Q: What surface of the target, an HxlR family transcriptional regulator from Bifidobacteriaceae, does this minibinder cover?

Target: MTQKDMCDGYENPQNYNVFAAQCPSRKLLTDATRRWSILVLAALLGQSRRFGQLRSDVEGISDRMLSQTLGLLVEDGLVARDDSGDAPIYSLTEPGKTVAQPTAQLFTAIYQALDQMPEGDTLSA

Starting binder: PSAEELAEAFLATLNRLLEEGSADPESPRVREAYEELKEIYRLYKENGGGKRLAAFLKITIDMIRRRLEEVERERRRREAAAAQ

In silico complex, binder last:
Amino acid sequence: MTQKDMCDGYENPQNYNVFAAQCPSRKLLTDATRRWSILVLAALLGQSRRFGQLRSDVEGISDRMLSQTLGLLVEDGLVARDDSGDAPIYSLTEPGKTVAQPTAQLFTAIYQALDQMPEGDTLSA
Amino acid sequence: PSAEELAEAFLATLNRLLEEGSADPESPRVREAYEELKEIYRLYKENGGGKRLAAFLKITIDMIRRRLEEVERERRRREAAAAQ
């Protein structure tokens, strides 16, 4: 199976299509938009962090979920793990920075949308 | 400037701060961008900015302040270790 077959062969020279379920770009999209991935990526913008620091940055994430999320993001090449010190340090790779940078825009848009909702209302759980 | 333009300016300044901090966390340009974020936040509130976004901009500024404090503590530890 070729990349063209998995991505539906659109005329785009890169031959990627996030709307094609088997395309590698779809897997990257899925992994980056998992429940906790967006928050972990955002927490790594502009800094490197140890595991415990990331757990504190992303309120509510469990150790199991953080470990699983970091493992996936490292496997995808979006996060680098540096084991040279006394504890692992995580940072964004250059592709990771590219994927993570729009999260600030997404968060801003969410709060702009909340400002467009009727005052006094709360979002239901 | 409009609240919308100020929100865009905040994001642009934040992105510059994060990129500079990734390259050199101790750069004076990081501190300068942080001061710009605070000014843009003040102007956002004065120019009819929505209260929920304003709260998030404040949270963001506080996160950056804490990052700068961590960088300063690490610098002091490095200098103290080198002096021994």

A: It covers a helical face running from the target's Lys97 to Asp115, plus a neighbouring helix end and loop from Ala43 to Arg49, using its own first and third helices. The structures and binding changes all come from a computer model's assessment of each variant, not from measurement.

Q: How does binding shift, if at all, with the binder's asparagine 15 to leucine, tyrosine 41 to arginine and arginine 67 to asparagine?

A: It is predicted to shift downward, with no reliable pose. Binder Arg67 originally hydrogen-bonds to the target's Gln47 and the backbone of Ala43 and Leu45, which shorter asparagine may not reach. But binder Asn15, against target Gln101, and Tyr41, with no steady contact, change too, so the cause is uncertain. The starting design stays.

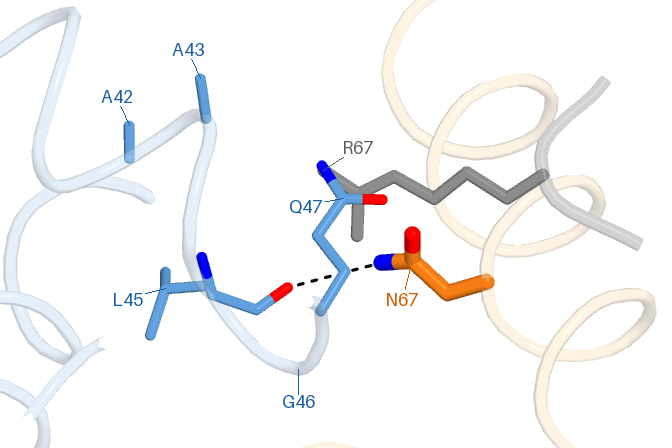
Arginine 67 to asparagine near target Ala43, Leu45 and Gln47, with the old side chain gray, the new one orange and target residues blue. In every panel, a dashed line is a polar contact in that particular model; the text goes by what most predictions agree on, which may be fewer bonds.

Q: What is the net effect of serine 22 to aspartate, leucine 53 to glycine and arginine 67 to histidine?

A: A predicted net loss, without a dependable pose, so none is kept. Glycine removes the third-helix side chain lying against target Thr108, Tyr111 and Gln112, and tends to loosen helices. The hydrogen bonds from binder Arg67, and from Ser22 to target Lys97, are also at risk.

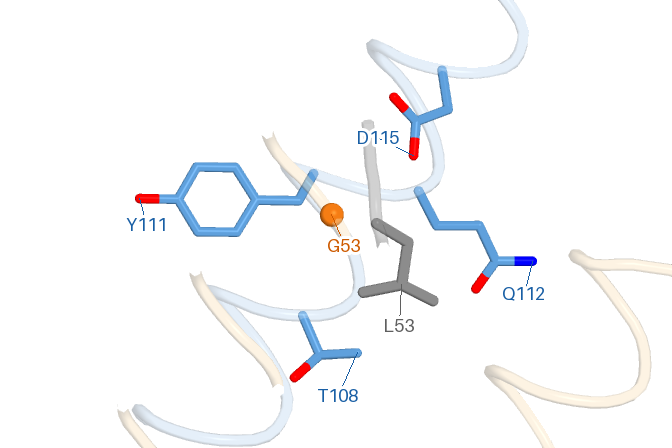
Leucine 53 to glycine beside target Thr108, Tyr111, Gln112 and Asp115.

Q: Assess whether leucine 53 to phenylalanine with arginine 67 to isoleucine damages binding.

A: It does; predicted binding suffers, and the pair is dropped. The pose is uncertain, but phenylalanine may crowd the space leucine fills, and isoleucine's side chain cannot hydrogen-bond to the target loop.

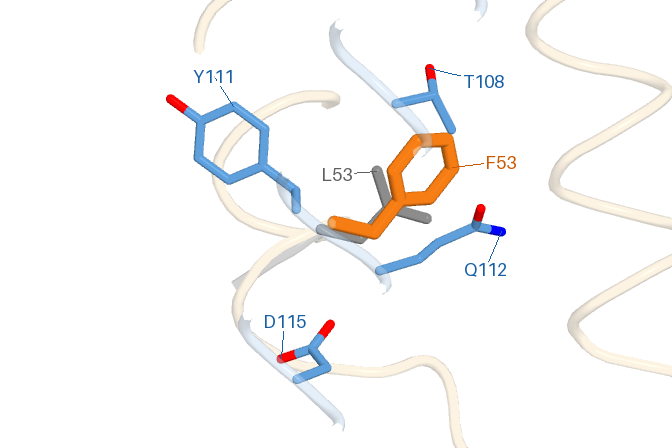
Leucine 53 to phenylalanine, laid onto the earlier pose, near target Thr108, Tyr111 and Gln112.

Q: Will the target be bound less tightly after lysine 51 to tyrosine, phenylalanine 56 to tryptophan and glutamate 70 to tyrosine?

A: Yes, less tightly in the prediction, with no convincing placement. Binder Glu70 gives up its salt bridge to target Arg49, and tryptophan may be too bulky where Phe56 meets target Phe107 and Tyr111. Binder Lys51 only grazes target Asp115 and Glu119 to begin with. All three are discarded.

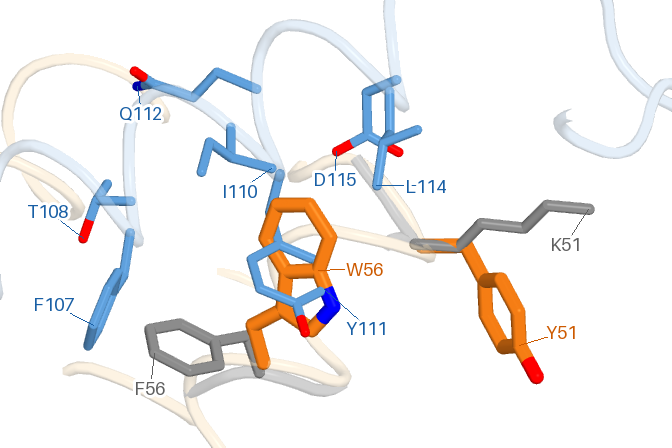
Phenylalanine 56 to tryptophan and lysine 51 to tyrosine, overlaid on the earlier pose, near target Phe107, Tyr111 and Asp115.

Q: Evaluate leucine 11 to aspartate, glycine 50 to serine and phenylalanine 56 to tyrosine.

A: This candidate is expected to underperform the best design so far and is set aside, its pose unresolved. Binder Leu11, in the first helix, rests on target Ala104, Gln105 and Thr108, where burying a charge could be costly. The changes at binder Gly50, in a loop, and Phe56 prevent firm attribution.

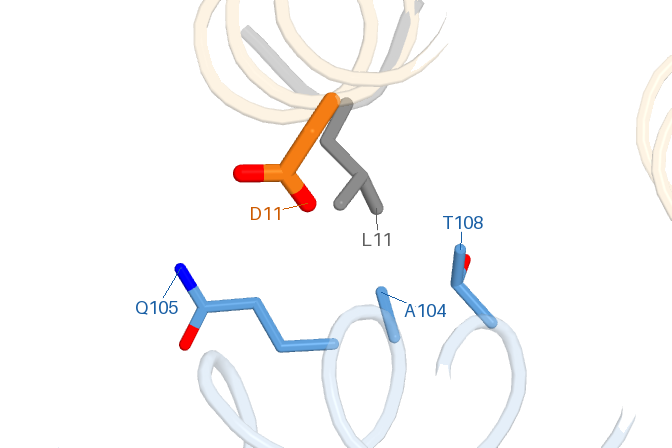
Leucine 11 to aspartate, placed in the earlier pose, facing target Ala104, Gln105 and Thr108.

Q: Does binding shift with glycine 50 to arginine and lysine 51 to tyrosine?

A: It shifts downward in the model, which finds no trustworthy pose, so neither stays. Both original residues merely brush the target around Asp115, so contacts explain little. Glycine's flexibility may help the binder turn into its third helix.

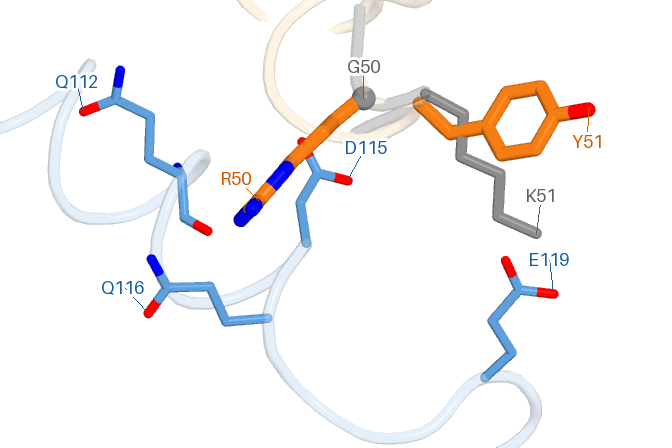
Glycine 50 to arginine and lysine 51 to tyrosine, laid onto the earlier pose, near target Asp115 and Glu119.

Q: What is the net effect of phenylalanine 56 to leucine?

A: Essentially no net effect is predicted, and phenylalanine stays. Leucine meets the same target rings, Phe107 and Tyr111, suggesting that this hydrophobic contact does not require an aromatic partner.

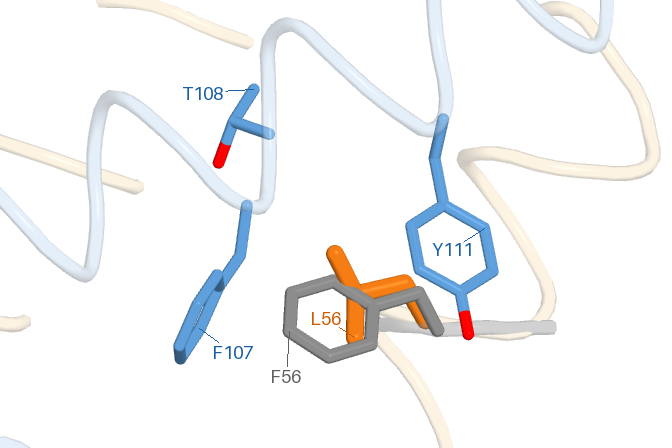
Phenylalanine 56 to leucine against target Phe107 and Tyr111.

Q: Do alanine 7 to glutamine, leucine 11 to phenylalanine and tyrosine 44 to histidine damage binding?

A: They do; modelled binding suffers, no clear pose emerges, and they are dropped. Binder Ala7 and Tyr44 only skim target Gln112 and Asp115, respectively. Leu11 is more involved, and a ring there may fit poorly against the target helix, though it is not tested alone.

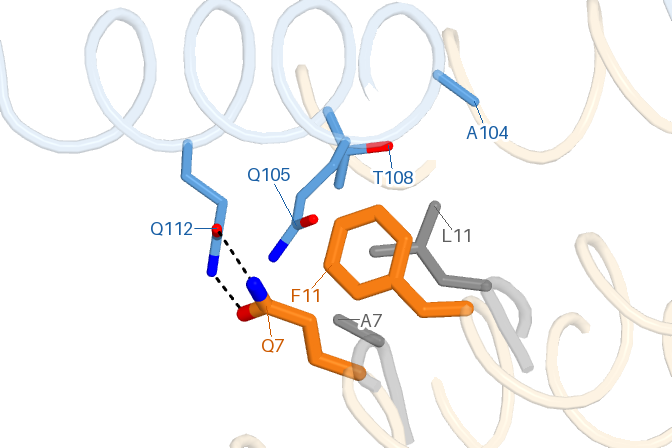
Leucine 11 to phenylalanine and alanine 7 to glutamine near target Ala104, Gln105, Thr108 and Gln112.

Q: Is the target bound less tightly after alanine 7 to valine, leucine 11 to phenylalanine and phenylalanine 56 to tyrosine?

A: Yes, less tightly by prediction, with the pose in doubt, so the starting design remains. Phenylalanine again replaces binder Leu11, which fits the crowding idea, although valine's poor suitability for helices or the added hydroxyl at 56 could contribute.

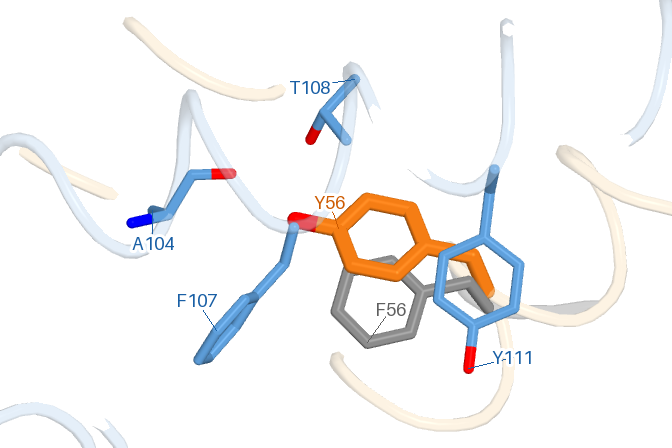
Phenylalanine 56 to tyrosine, overlaid on the earlier pose, near target Phe107 and Tyr111.

Q: How do leucine 11 to tyrosine, arginine 52 to glycine and glutamate 70 to glutamine compare with the best design so far?

A: They probably underperform it, and are not kept; the model cannot place this candidate securely. It enlarges binder Leu11, strips away Arg52's side chain from target Leu114 and Asp115, and neutralizes the partner of target Arg49. Any of these could matter.

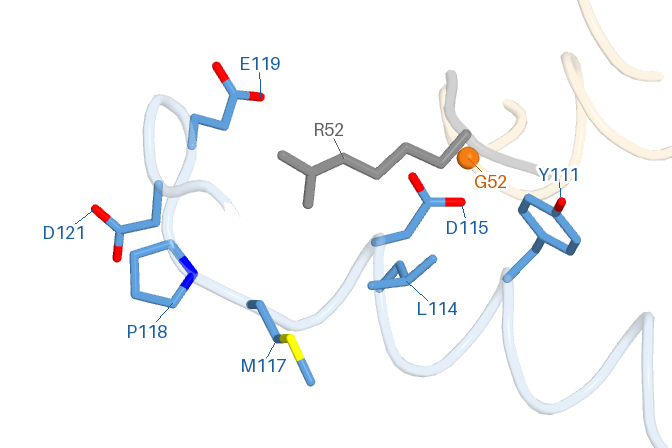
Arginine 52 to glycine, placed in the earlier pose, beside target Leu114 and Asp115.

Q: How does binding shift, if at all, with leucine 18 to tyrosine?

A: It is predicted to shift sharply upward, making this the best design so far. Like leucine, the first-helix tyrosine lies on target Leu45 and Gly46, but its flat ring may cover the exposed backbone at glycine better. Binder Ser22 gains a backbone hydrogen bond with Gly46, and Arg67 gains a salt bridge to target Asp57 while approaching the like-charged Arg49. Binder Leu11 loses touch with target Thr108.

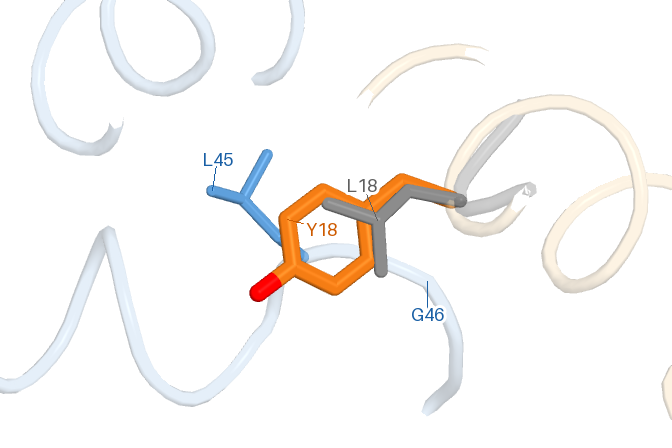
Leucine 18 to tyrosine against target Leu45 and Gly46.

Q: What is the net effect of phenylalanine 56 to tyrosine on that design?

A: No appreciable effect is predicted, so it is not adopted. The ring still sits against target Phe107 and Tyr111, and its hydroxyl adds no evident interaction.

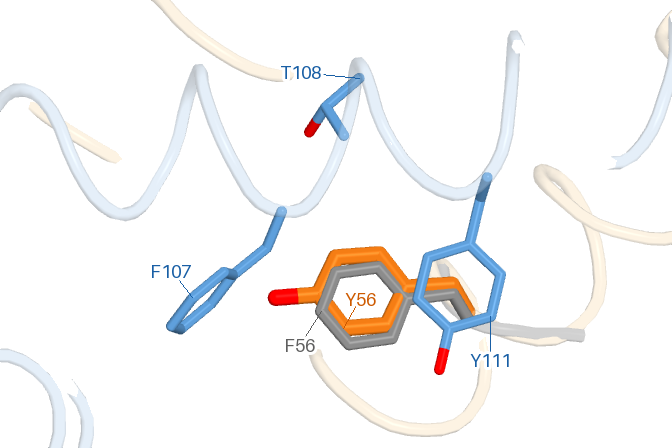
Phenylalanine 56 to tyrosine beside target Phe107, Thr108 and Tyr111.

Q: Assess whether arginine 52 to histidine damages binding.

A: It doesn't; predicted binding is about stable, and arginine stays. In this design arginine reaches target Asp121 and hydrogen-bonds to the Gly120 backbone. Histidine loses both but keeps the packing on target Leu114 and Asp115 and the backbone hydrogen bond to Asp115, so long reach seems dispensable.

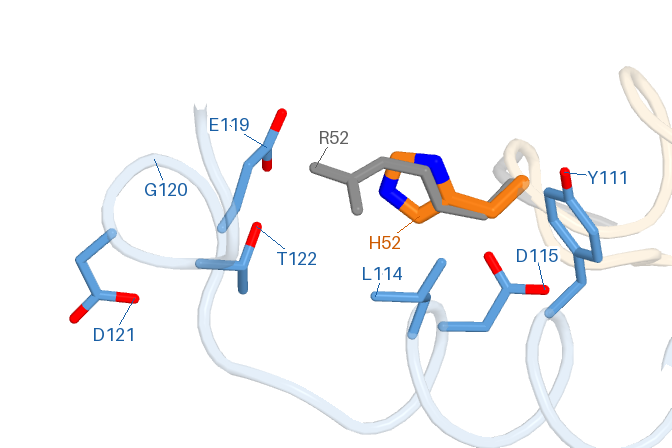
Arginine 52 to histidine near target Leu114, Asp115, Gly120 and Asp121.

Q: Will the target be bound less tightly after tyrosine 18 to leucine and phenylalanine 56 to tyrosine?

A: Yes, far less tightly in the model, so the pair is rejected. Both positions keep their target partners, but the binder loses backbone-directed hydrogen bonds from Ser22 to target Gly46 and from Arg67 to target Ala43. Since tyrosine 56 alone is neutral, losing Tyr18 is the likely cause.

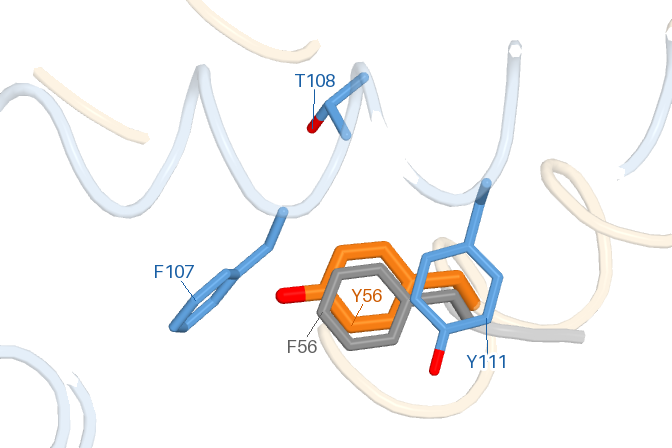
Phenylalanine 56 to tyrosine facing target Phe107 and Tyr111.

Q: Evaluate glycine 21 to serine, arginine 52 to histidine and phenylalanine 56 to tyrosine.

A: This candidate is expected to outperform the best design so far, and all three carry forward. Binder Gly21 scarcely meets target Gly46, whereas serine nestles against it and hydrogen-bonds to its backbone. His52 and Tyr56 keep their main contacts and are each neutral alone, which points to serine without isolating it. The gain comes despite losing binder Ser22's bond to Gly46 and Arg67's bridge to target Asp57; Arg67 also moves away from target Arg49.

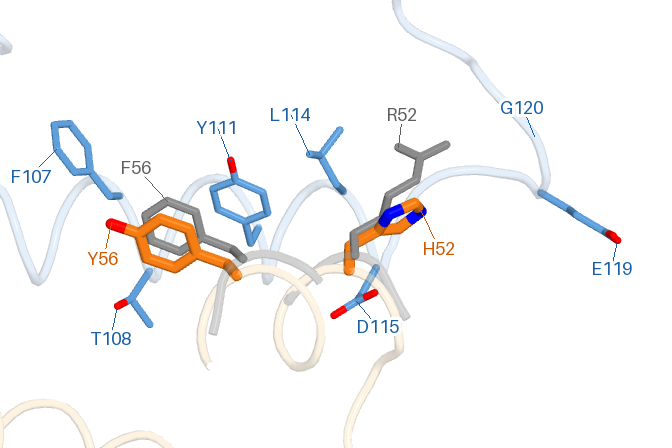
Arginine 52 to histidine and phenylalanine 56 to tyrosine near target Phe107, Tyr111, Leu114 and Asp115.

Q: Does binding shift with asparagine 15 to leucine and alanine 33 to leucine?

A: It shifts upward in the prediction, and both are kept. Leu15 touches target Gln101 as asparagine does, perhaps offering better nonpolar packing and a steadier helix. Leu33, in the binder's second helix, has no consistent target contact, like the alanine it replaces. The contacts don't reveal which substitution helps.

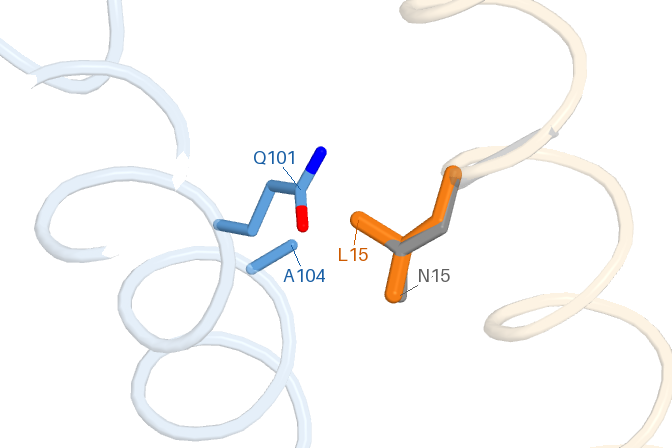
Asparagine 15 to leucine beside target Gln101 and Ala104.

Q: Which design is best overall?

A: That last candidate, predicted to bind far better than the start, with a confidently modelled interface. It carries Leu15, Tyr18, Ser21, Leu33, His52 and Tyr56.

Final binder: PSAEELAEAFLATLLRLYEESSADPESPRVRELYEELKEIYRLYKENGGGKHLAAYLKITIDMIRRRLEEVERERRRREAAAAQ

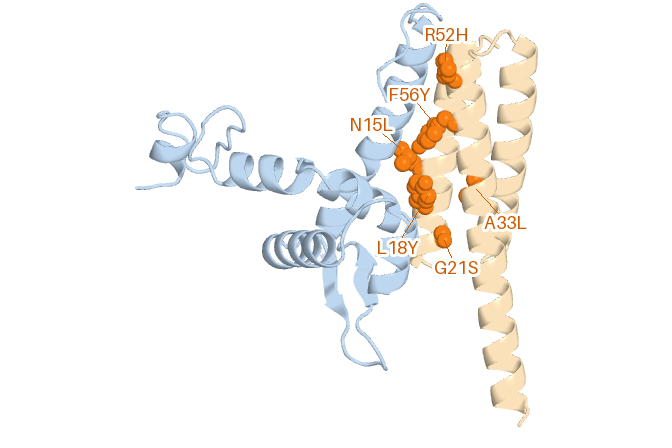
The whole final complex, with the target pale blue, the binder pale orange and side chains differing from the start as orange spheres.

Q: What does this target want from a binder?

A: At the target's Leu45 and Gly46, the predictions favor tyrosine at binder position 18, the clearest single gain, and probably a small hydrogen-bonding serine at 21. Along the target's helical face they favor leucines at 11 and 53, and possibly 15. Position 56 accepts leucine, phenylalanine or tyrosine against target Phe107 and Tyr111, and 52 accepts arginine or histidine.

Polar contacts hold the edges. The binder's backbone at 51 to 53 hydrogen-bonds to target Asp115, Lys51 pairs with target Glu119, Arg67 bonds to the backbone of target Ala43 and Leu45, and Glu70 pairs with target Arg49.

The predictions discourage returning to leucine at 18. More tentatively, since these changes appear only in combinations, they argue against aspartate or rings at 11, glycine or phenylalanine at 53, and replacing Gly50, Lys51, Arg67 or Glu70.